Mutations in a nanobody directed at the bacterial proteic killer suppression protein

The target, proteic killer suppression protein: MELRFKNSKIKKQCEDPKRAQRDFGLRMGTVLTQRVAELWAATCLLDIKFISAARLHRLKGDRKYQYAVDLVNPYRLVFEPLLQDGVEIWDLDRIDIIRIEQVVNYHGK

The starting binder, a nanobody (VHH): QLQLVESGGGLVQAGGSMRLSCAASRNIANLIMGWHRQAPGKQRELVAKIFNELTSYADSVKGRFTISRDNTKNTVYLQMNSLKVEDTAVYYCAAQLSPLSFDYWGQGTQVTVSS

Predicted structure:
Amino acid sequence: MELRFKNSKIKKQCEDPKRAQRDFGLRMGTVLTQRVAELWAATCLLDIKFISAARLHRLKGDRKYQYAVDLVNPYRLVFEPLLQDGVEIWDLDRIDIIRIEQVVNYHGK
Amino acid sequence: QLQLVESGGGLVQAGGSMRLSCAASRNIANLIMGWHRQAPGKQRELVAKIFNELTSYADSVKGRFTISRDNTKNTVYLQMNSLKVEDTAVYYCAAQLSPLSFDYWGQGTQVTVSS
Repeated sequence: MELRFKNSKIKKQCEDPKRAQRDFGLRMGTVLTQRVAELWAATCLLDIKFISAARLHRLKGDRKYQYAVDLVNPYRLVFEPLLQDGVEIWDLDRIDIIRIEQVVNYHGK
Repeated sequence: QLQLVESGGGLVQAGGSMRLSCAASRNIANLIMGWHRQAPGKQRELVAKIFNELTSYADSVKGRFTISRDNTKNTVYLQMNSLKVEDTAVYYCAAQLSPLSFDYWGQGTQVTVSS
């Protein structure tokens, strides 16, 4: 998919495994790099749904326009689909551009 | 220290088929692998990429080209069907050690499609 980034910090963390490991530790840095590789290589967001370990899910509340994939529990990688005209947020096979937002703790911030 | 060697290029008639191979010098199971091409006078373009079971293609080759790999042979393939004259290019195998960039390149194999 086409990947965009909210800011330069998250971009560098996603594109540089050494930066990911420095900022998040070895285990979470390695998982982050793998999730980004999956998002990069996929044709559309529907492809990610078939990766059991990623646990693709839509967020609720203030983030109802965003999706997440699992990192190391309880952390998630949050991203927002860029929807073209006529594409709904649930049309996973039609979502091929995303903006990676941040790493969050699922039960906190 | 990854070496990539392409093979299988040559001359083919329009509408024909061809399969490119890329032999890697080490295990590629956890790498992003890709094929690029460069036509004369044009910039190199990404044609296809693969990571695990995930694949994606340039719009110009969708439905005609298929990327695959055999991890037991450390080999990546590009099956090219319904070839067109505009597919004429040097085809490069590439590997990515980090997301969003291809860090290792093969020397390329020429594909020429005649009408």

The site is largely helical. It includes the target's T33, Q34, V36, A37, E38, W40 and A41, the loop residues A42 and T43, the nearby D47 and I51, and a patch formed by E15, D16 and P17. The binder reaches it with its three variable loops, CDR1, CDR2 and CDR3. Numbering is sequential along each chain and follows no antibody scheme. Every structure and binding outcome here is computed, not measured.

Q: How does K49Y+L54H+S56N, all in CDR2, compare with the starting design?

A: It is a far poorer predicted binder. Originally, binder K49 and S56 hydrogen-bond to the backbone of target W40 and A41, respectively, while binder L54 lies against target E38, A41, A42, D47 and I51. The mutant cannot be placed reliably on the target, and no single mutation can be blamed.

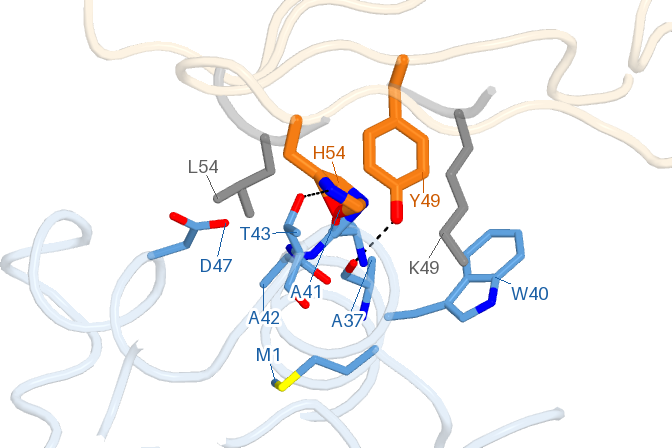
L54H and K49Y near target W40, A41 and D47, with old side chains gray, new ones orange and target residues blue. In every panel, a dashed line is a polar contact in that particular model; the text goes by what most predictions agree on, which may be fewer bonds.

Q: What does Q96L+P99G do in CDR3?

A: It brings a large predicted loss. Binder Q96 hydrogen-bonds to target W40, whereas leucine only rests against it. Binder P99 touches target E15, P17, T33 and V36, and glycine trades all this for a backbone hydrogen bond with E15. Either exchange could be costly.

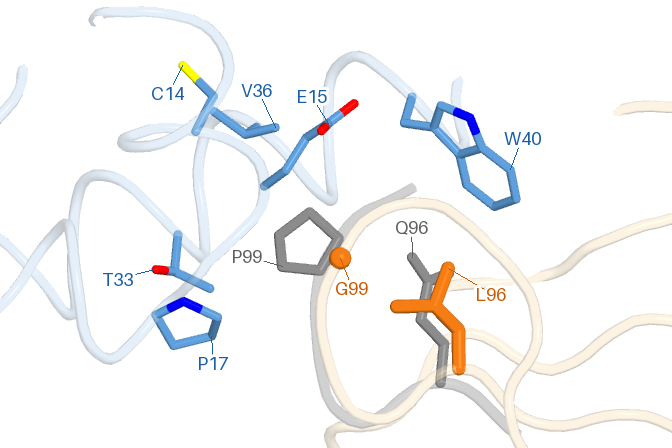
P99G and Q96L beside target E15, P17, T33, V36 and W40.

Q: How does L54F+P99L fare?

A: It is far inferior by the score. Both mutations enlarge a nonpolar side chain, at binder position 54 beside target A41 and I51, and at position 99 beside target E15 and V36. Crowding is possible, but there is no dependable model of the complex to show it.

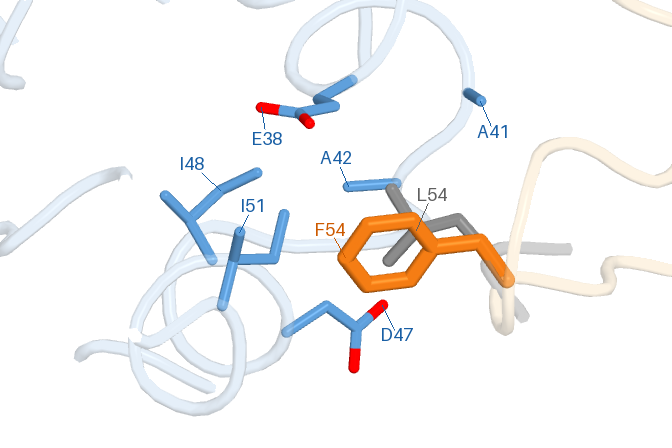
L54F among target E38, A41, A42, D47 and I51.

Q: What happens with P99G alone?

A: This is predicted to be strongly deleterious. Glycine again replaces the proline's packing with a backbone hydrogen bond to target E15, and binder L100 gains target V36 but loses F5. The new bond apparently cannot make up for a missing side chain and a more flexible loop. P99G thus causes a large loss even without Q96L.

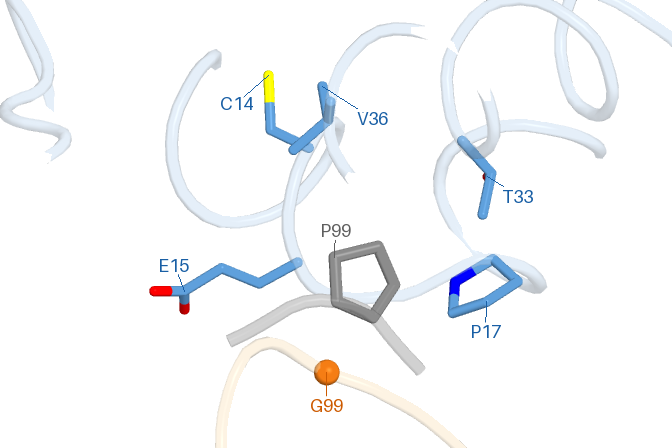
P99G next to target E15, P17, T33 and V36.

Q: What is the effect of I32L+L54D?

A: The result is a large predicted loss. Binder I32, in CDR1, originally sits against target A37 and W40. Aspartate at binder position 54 would bring negative charge near target E38 and D47, so repulsion is plausible, although the mutant's position is uncertain and I32L may contribute.

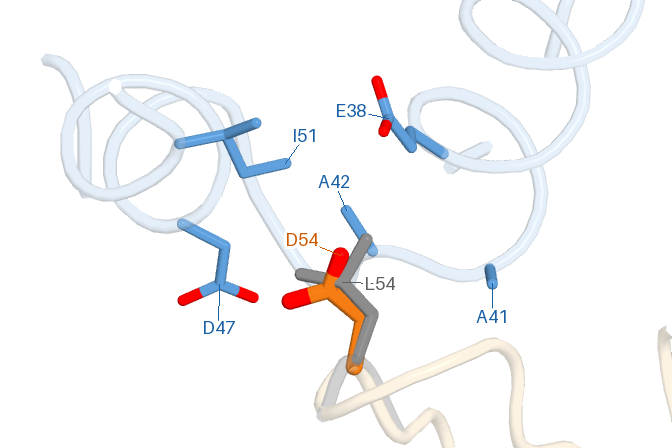
L54D laid onto the earlier design's pose, near target E38, A41 and D47.

Q: How does the CDR3 mutant Q96M+P99L+F102W compare?

A: It is a better predicted binder and becomes the best design so far. Binder M96 packs against target W40 in place of the glutamine's hydrogen bond, L99 meets target E15 and W40, and W102 lies against W40, which phenylalanine only grazes. Binder L100 gives up target F5 and W40 and gains D16. Surrounding the target's indole ring with nonpolar side chains probably helps, but the credit belongs to the set.

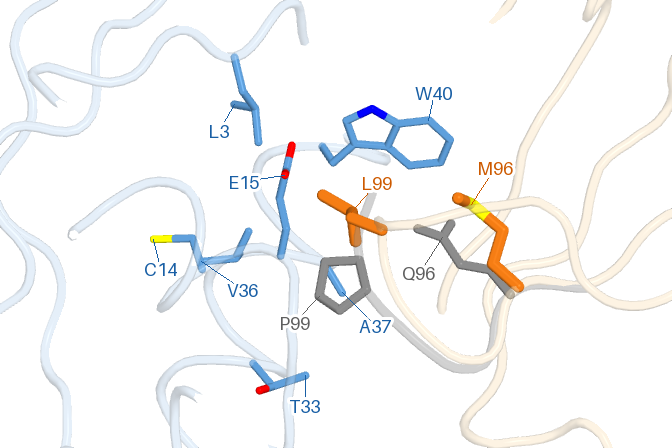
P99L and Q96M with target E15, V36, A37 and W40.

Q: What follows from E53K+M96Q+L99P on this new design?

A: The mutant is inferior by the score and is dropped. Binder Q96 regains its hydrogen bond to target W40, while P99 contacts target T33, V36 and A37 instead of E15 and W40. Binder L100 returns to W40, but W102 leaves it, and K53 has no lasting contact. The loss may reflect this undoing of the packing around the ring.

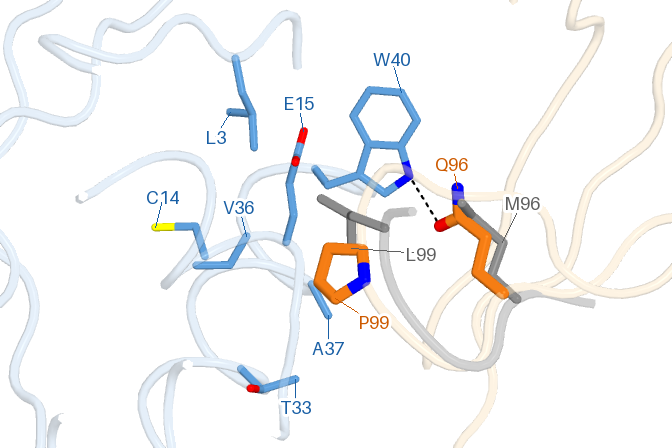
L99P and M96Q near target E15, T33, V36, A37 and W40.

Q: How does L54K+T55N+M96I fare?

A: It is a much poorer predicted binder. The mutations put a charge in place of binder L54, alter T55, whose backbone hydrogen-bonds to target T43, and substitute a branched side chain for M96 beside target W40. No trustworthy arrangement of the complex emerges, and their effects cannot be separated.

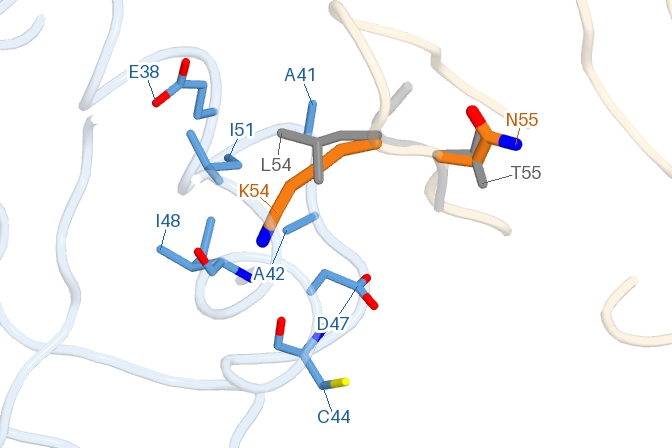
L54K and T55N laid onto the earlier design's pose, near target E38, A42, D47 and I51.

Q: What does E53R+S101G do?

A: The pair is predicted to be beneficial, and both mutations are carried forward. Neither binder position 53, in CDR2, nor 101, in CDR3, touches the target consistently before or after. The contacts do not explain the gain, though overall charge or loop shape might.

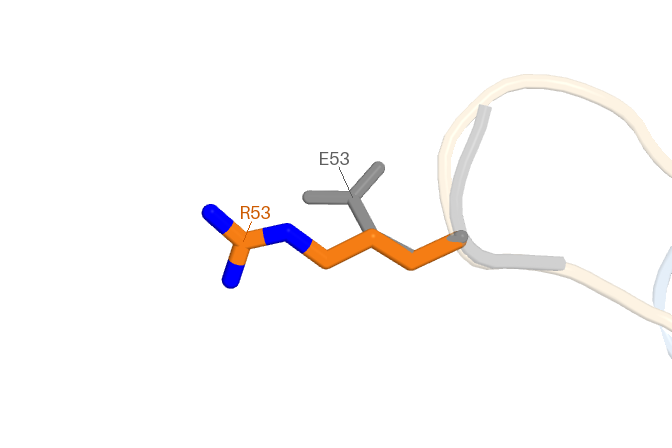
E53R, with no target residue close enough to be drawn.

Q: What comes of L54N+L99V?

A: A large predicted loss follows. Asparagine would put a polar amide where binder L54 meets target A41, A42 and I51, and valine has less reach than binder L99 toward target E15 and W40. Both could weaken packing, but the mutant is not placed well enough to tell.

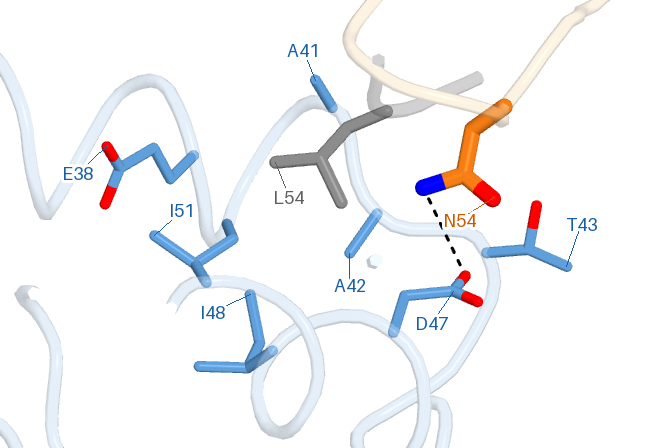
L54N beside target E38, A41, A42, D47 and I51.

Q: How does the single mutation S98K compare?

A: By the score it is far inferior. Binder S98 fits against target P17, whereas lysine only brushes E15, D16 and P17. Binder L99 gains a backbone hydrogen bond with target E15, but L100 loses target D16 and framework L46 loses target W40. Despite the acidic neighbors, a long, positive side chain seems to fit less well than a compact one.

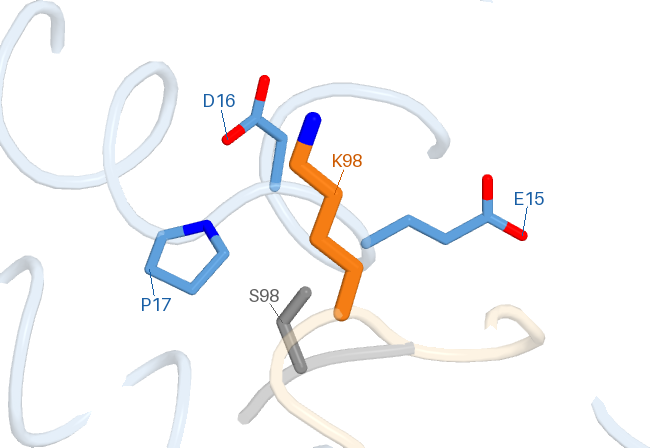
S98K with target E15, D16 and P17.

Q: What is the effect of F51S in CDR2?

A: The mutant is a far poorer predicted binder. The ring of binder F51 covers target Q34, A37 and E38 along the helix, and with serine the binder finds no well-defined position. The small hydroxyl side chain probably cannot replace the ring's close nonpolar fit.

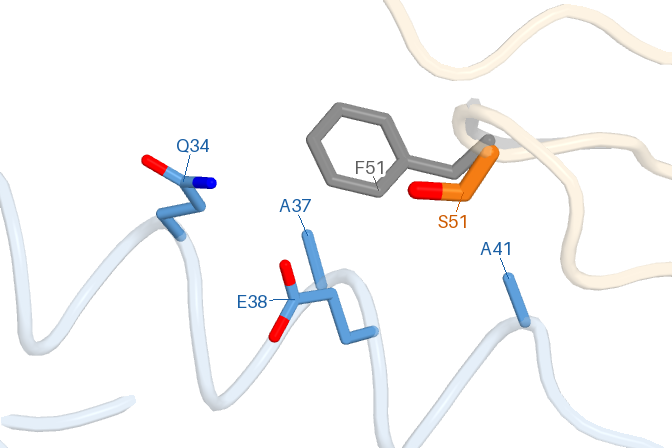
F51S laid onto the earlier design's pose, facing target Q34, A37, E38 and A41.

Q: What happens with L54D+T55G+L99M?

A: The combination is predicted to be strongly deleterious. Aspartate again replaces binder L54 near the acidic target E38 and D47, glycine may loosen the backbone that bonds to target T43, and methionine changes the side chain facing target E15 and W40. Without a reliable complex, these remain only possible causes.

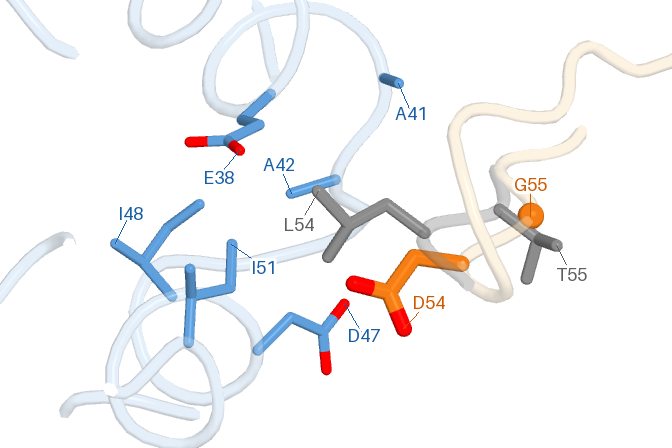
L54D and T55G laid onto the earlier design's pose, near target E38, A42 and D47.

Q: How does F51Y+L99G fare?

A: It gives a large predicted loss. Tyrosine adds a hydroxyl to the binder ring lying on target Q34, A37 and E38, while glycine removes the side chain touching target E15 and W40. The new contacts are uncertain. Since glycine at binder position 99 is already costly in the starting design, this result cannot be pinned on tyrosine.

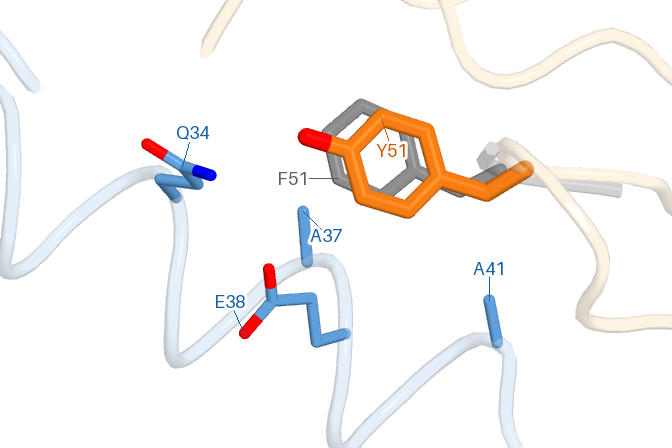
F51Y near target Q34, A37, E38 and A41.

Q: What does L31Y do in CDR1?

A: It is superior by the score and joins the best design so far. Neither leucine nor tyrosine at binder position 31 keeps any contact with the target, so the interface offers no direct explanation. An effect on the loop carrying binder I32 is conceivable.

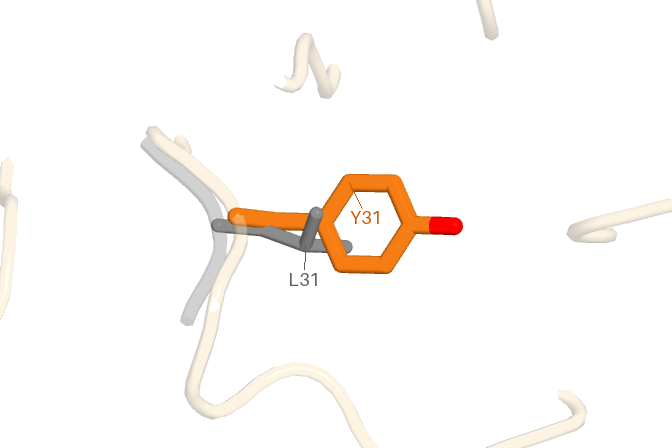
L31Y, with no target residue near enough to be drawn.

Q: How does M96Q+G101S compare?

A: It is a poorer predicted binder. Binder Q96 hydrogen-bonds to target W40 in place of methionine's packing, and binder L46 and W102 both lose that ring. A backbone hydrogen bond with target E15 shifts from binder L100 to L99, while position 101 still has no steady contact. W102 leaves W40 in both mutants that restore Q96, suggesting that methionine supports the nonpolar cluster, although neither isolates it.

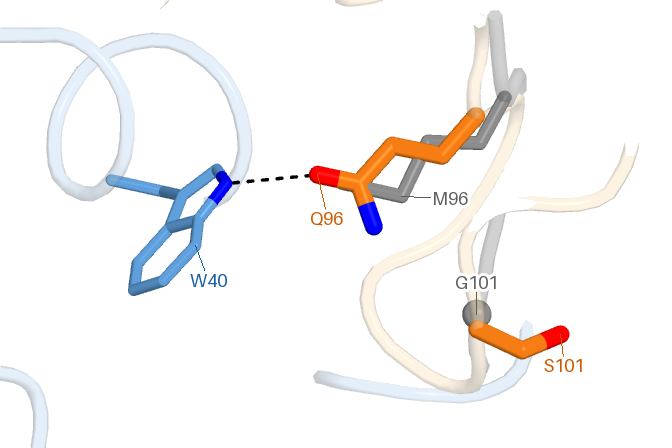
M96Q and G101S with target W40.

Q: What comes of L99P+W102F?

A: This mutant is far inferior by the score. Both new side chains still reach target W40, but binder P99 touches target V36 instead of E15. Binder L100 loses its backbone hydrogen bond with target E15 and its contact with D16, and binder T55 loses its backbone-to-backbone bond with target T43. Touching W40 seems insufficient when the surrounding contacts slip.

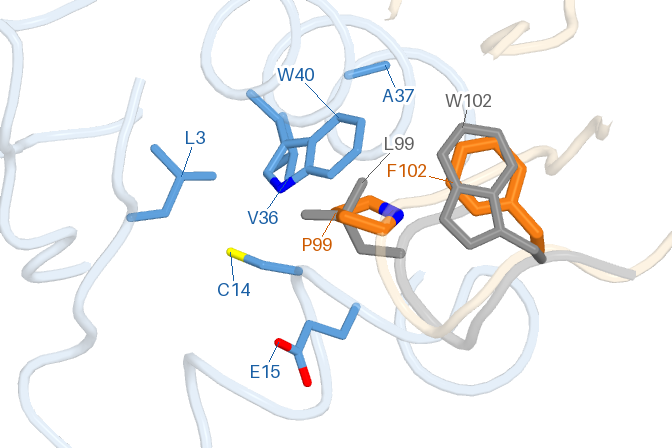
L99P and W102F beside target E15, V36 and W40.

Q: What is the effect of K49F?

A: It is predicted to be strongly deleterious. Phenylalanine keeps the contacts of binder K49 with target W40 and A41, but its side chain cannot hydrogen-bond to the W40 backbone. Nearby, binder F51 trades target Q34 for A41, L46 loses target W40, and L54 loses target I51. The missing bond and the bulkier ring probably both disturb the fit.

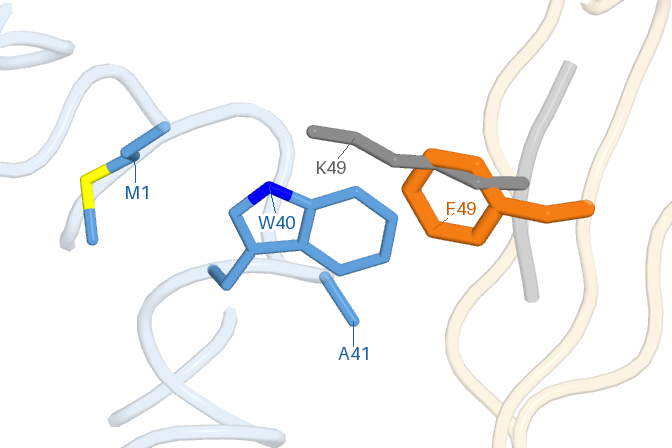
K49F near target M1, W40 and A41.

The best design overall carries L31Y+E53R+Q96M+P99L+S101G+F102W. It is a far better predicted binder than the start, and its interface is modelled with confidence.

Its sequence: QLQLVESGGGLVQAGGSMRLSCAASRNIANYIMGWHRQAPGKQRELVAKIFNRLTSYADSVKGRFTISRDNTKNTVYLQMNSLKVEDTAVYYCAAMLSLLGWDYWGQGTQVTVSS

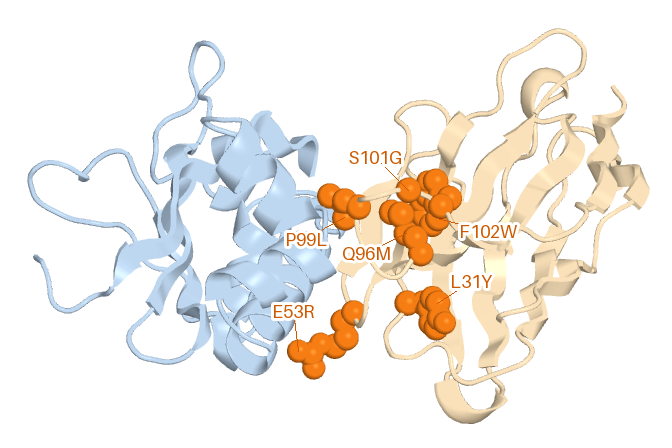
The whole final complex, with the target pale blue, the binder pale orange and side chains that differ from the start as orange spheres.

The predictions favor a binder that surrounds target W40 with nonpolar side chains, here I32, L46, M96, L99 and W102, the last three supported as a group. They also favor lysine at binder position 49, which both lies against W40 and hydrogen-bonds to its backbone. Along the target helix they favor phenylalanine at binder position 51 and leucine at 54. Every mutant replacing L54 fares much worse, though each also carries other mutations.

Hydrogen bonds hold the edges of the modelled interface: binder T55 and S56 pair with target T43 and A41, and binder S98 and L100 bond to the backbone of target E15. Binder Y31 and the pair R53 and G101 are favored for reasons the contacts do not reveal. The clearest things to avoid, each a large predicted loss alone, are phenylalanine at binder position 49, serine at 51, lysine in place of the small serine at 98, and glycine at 99.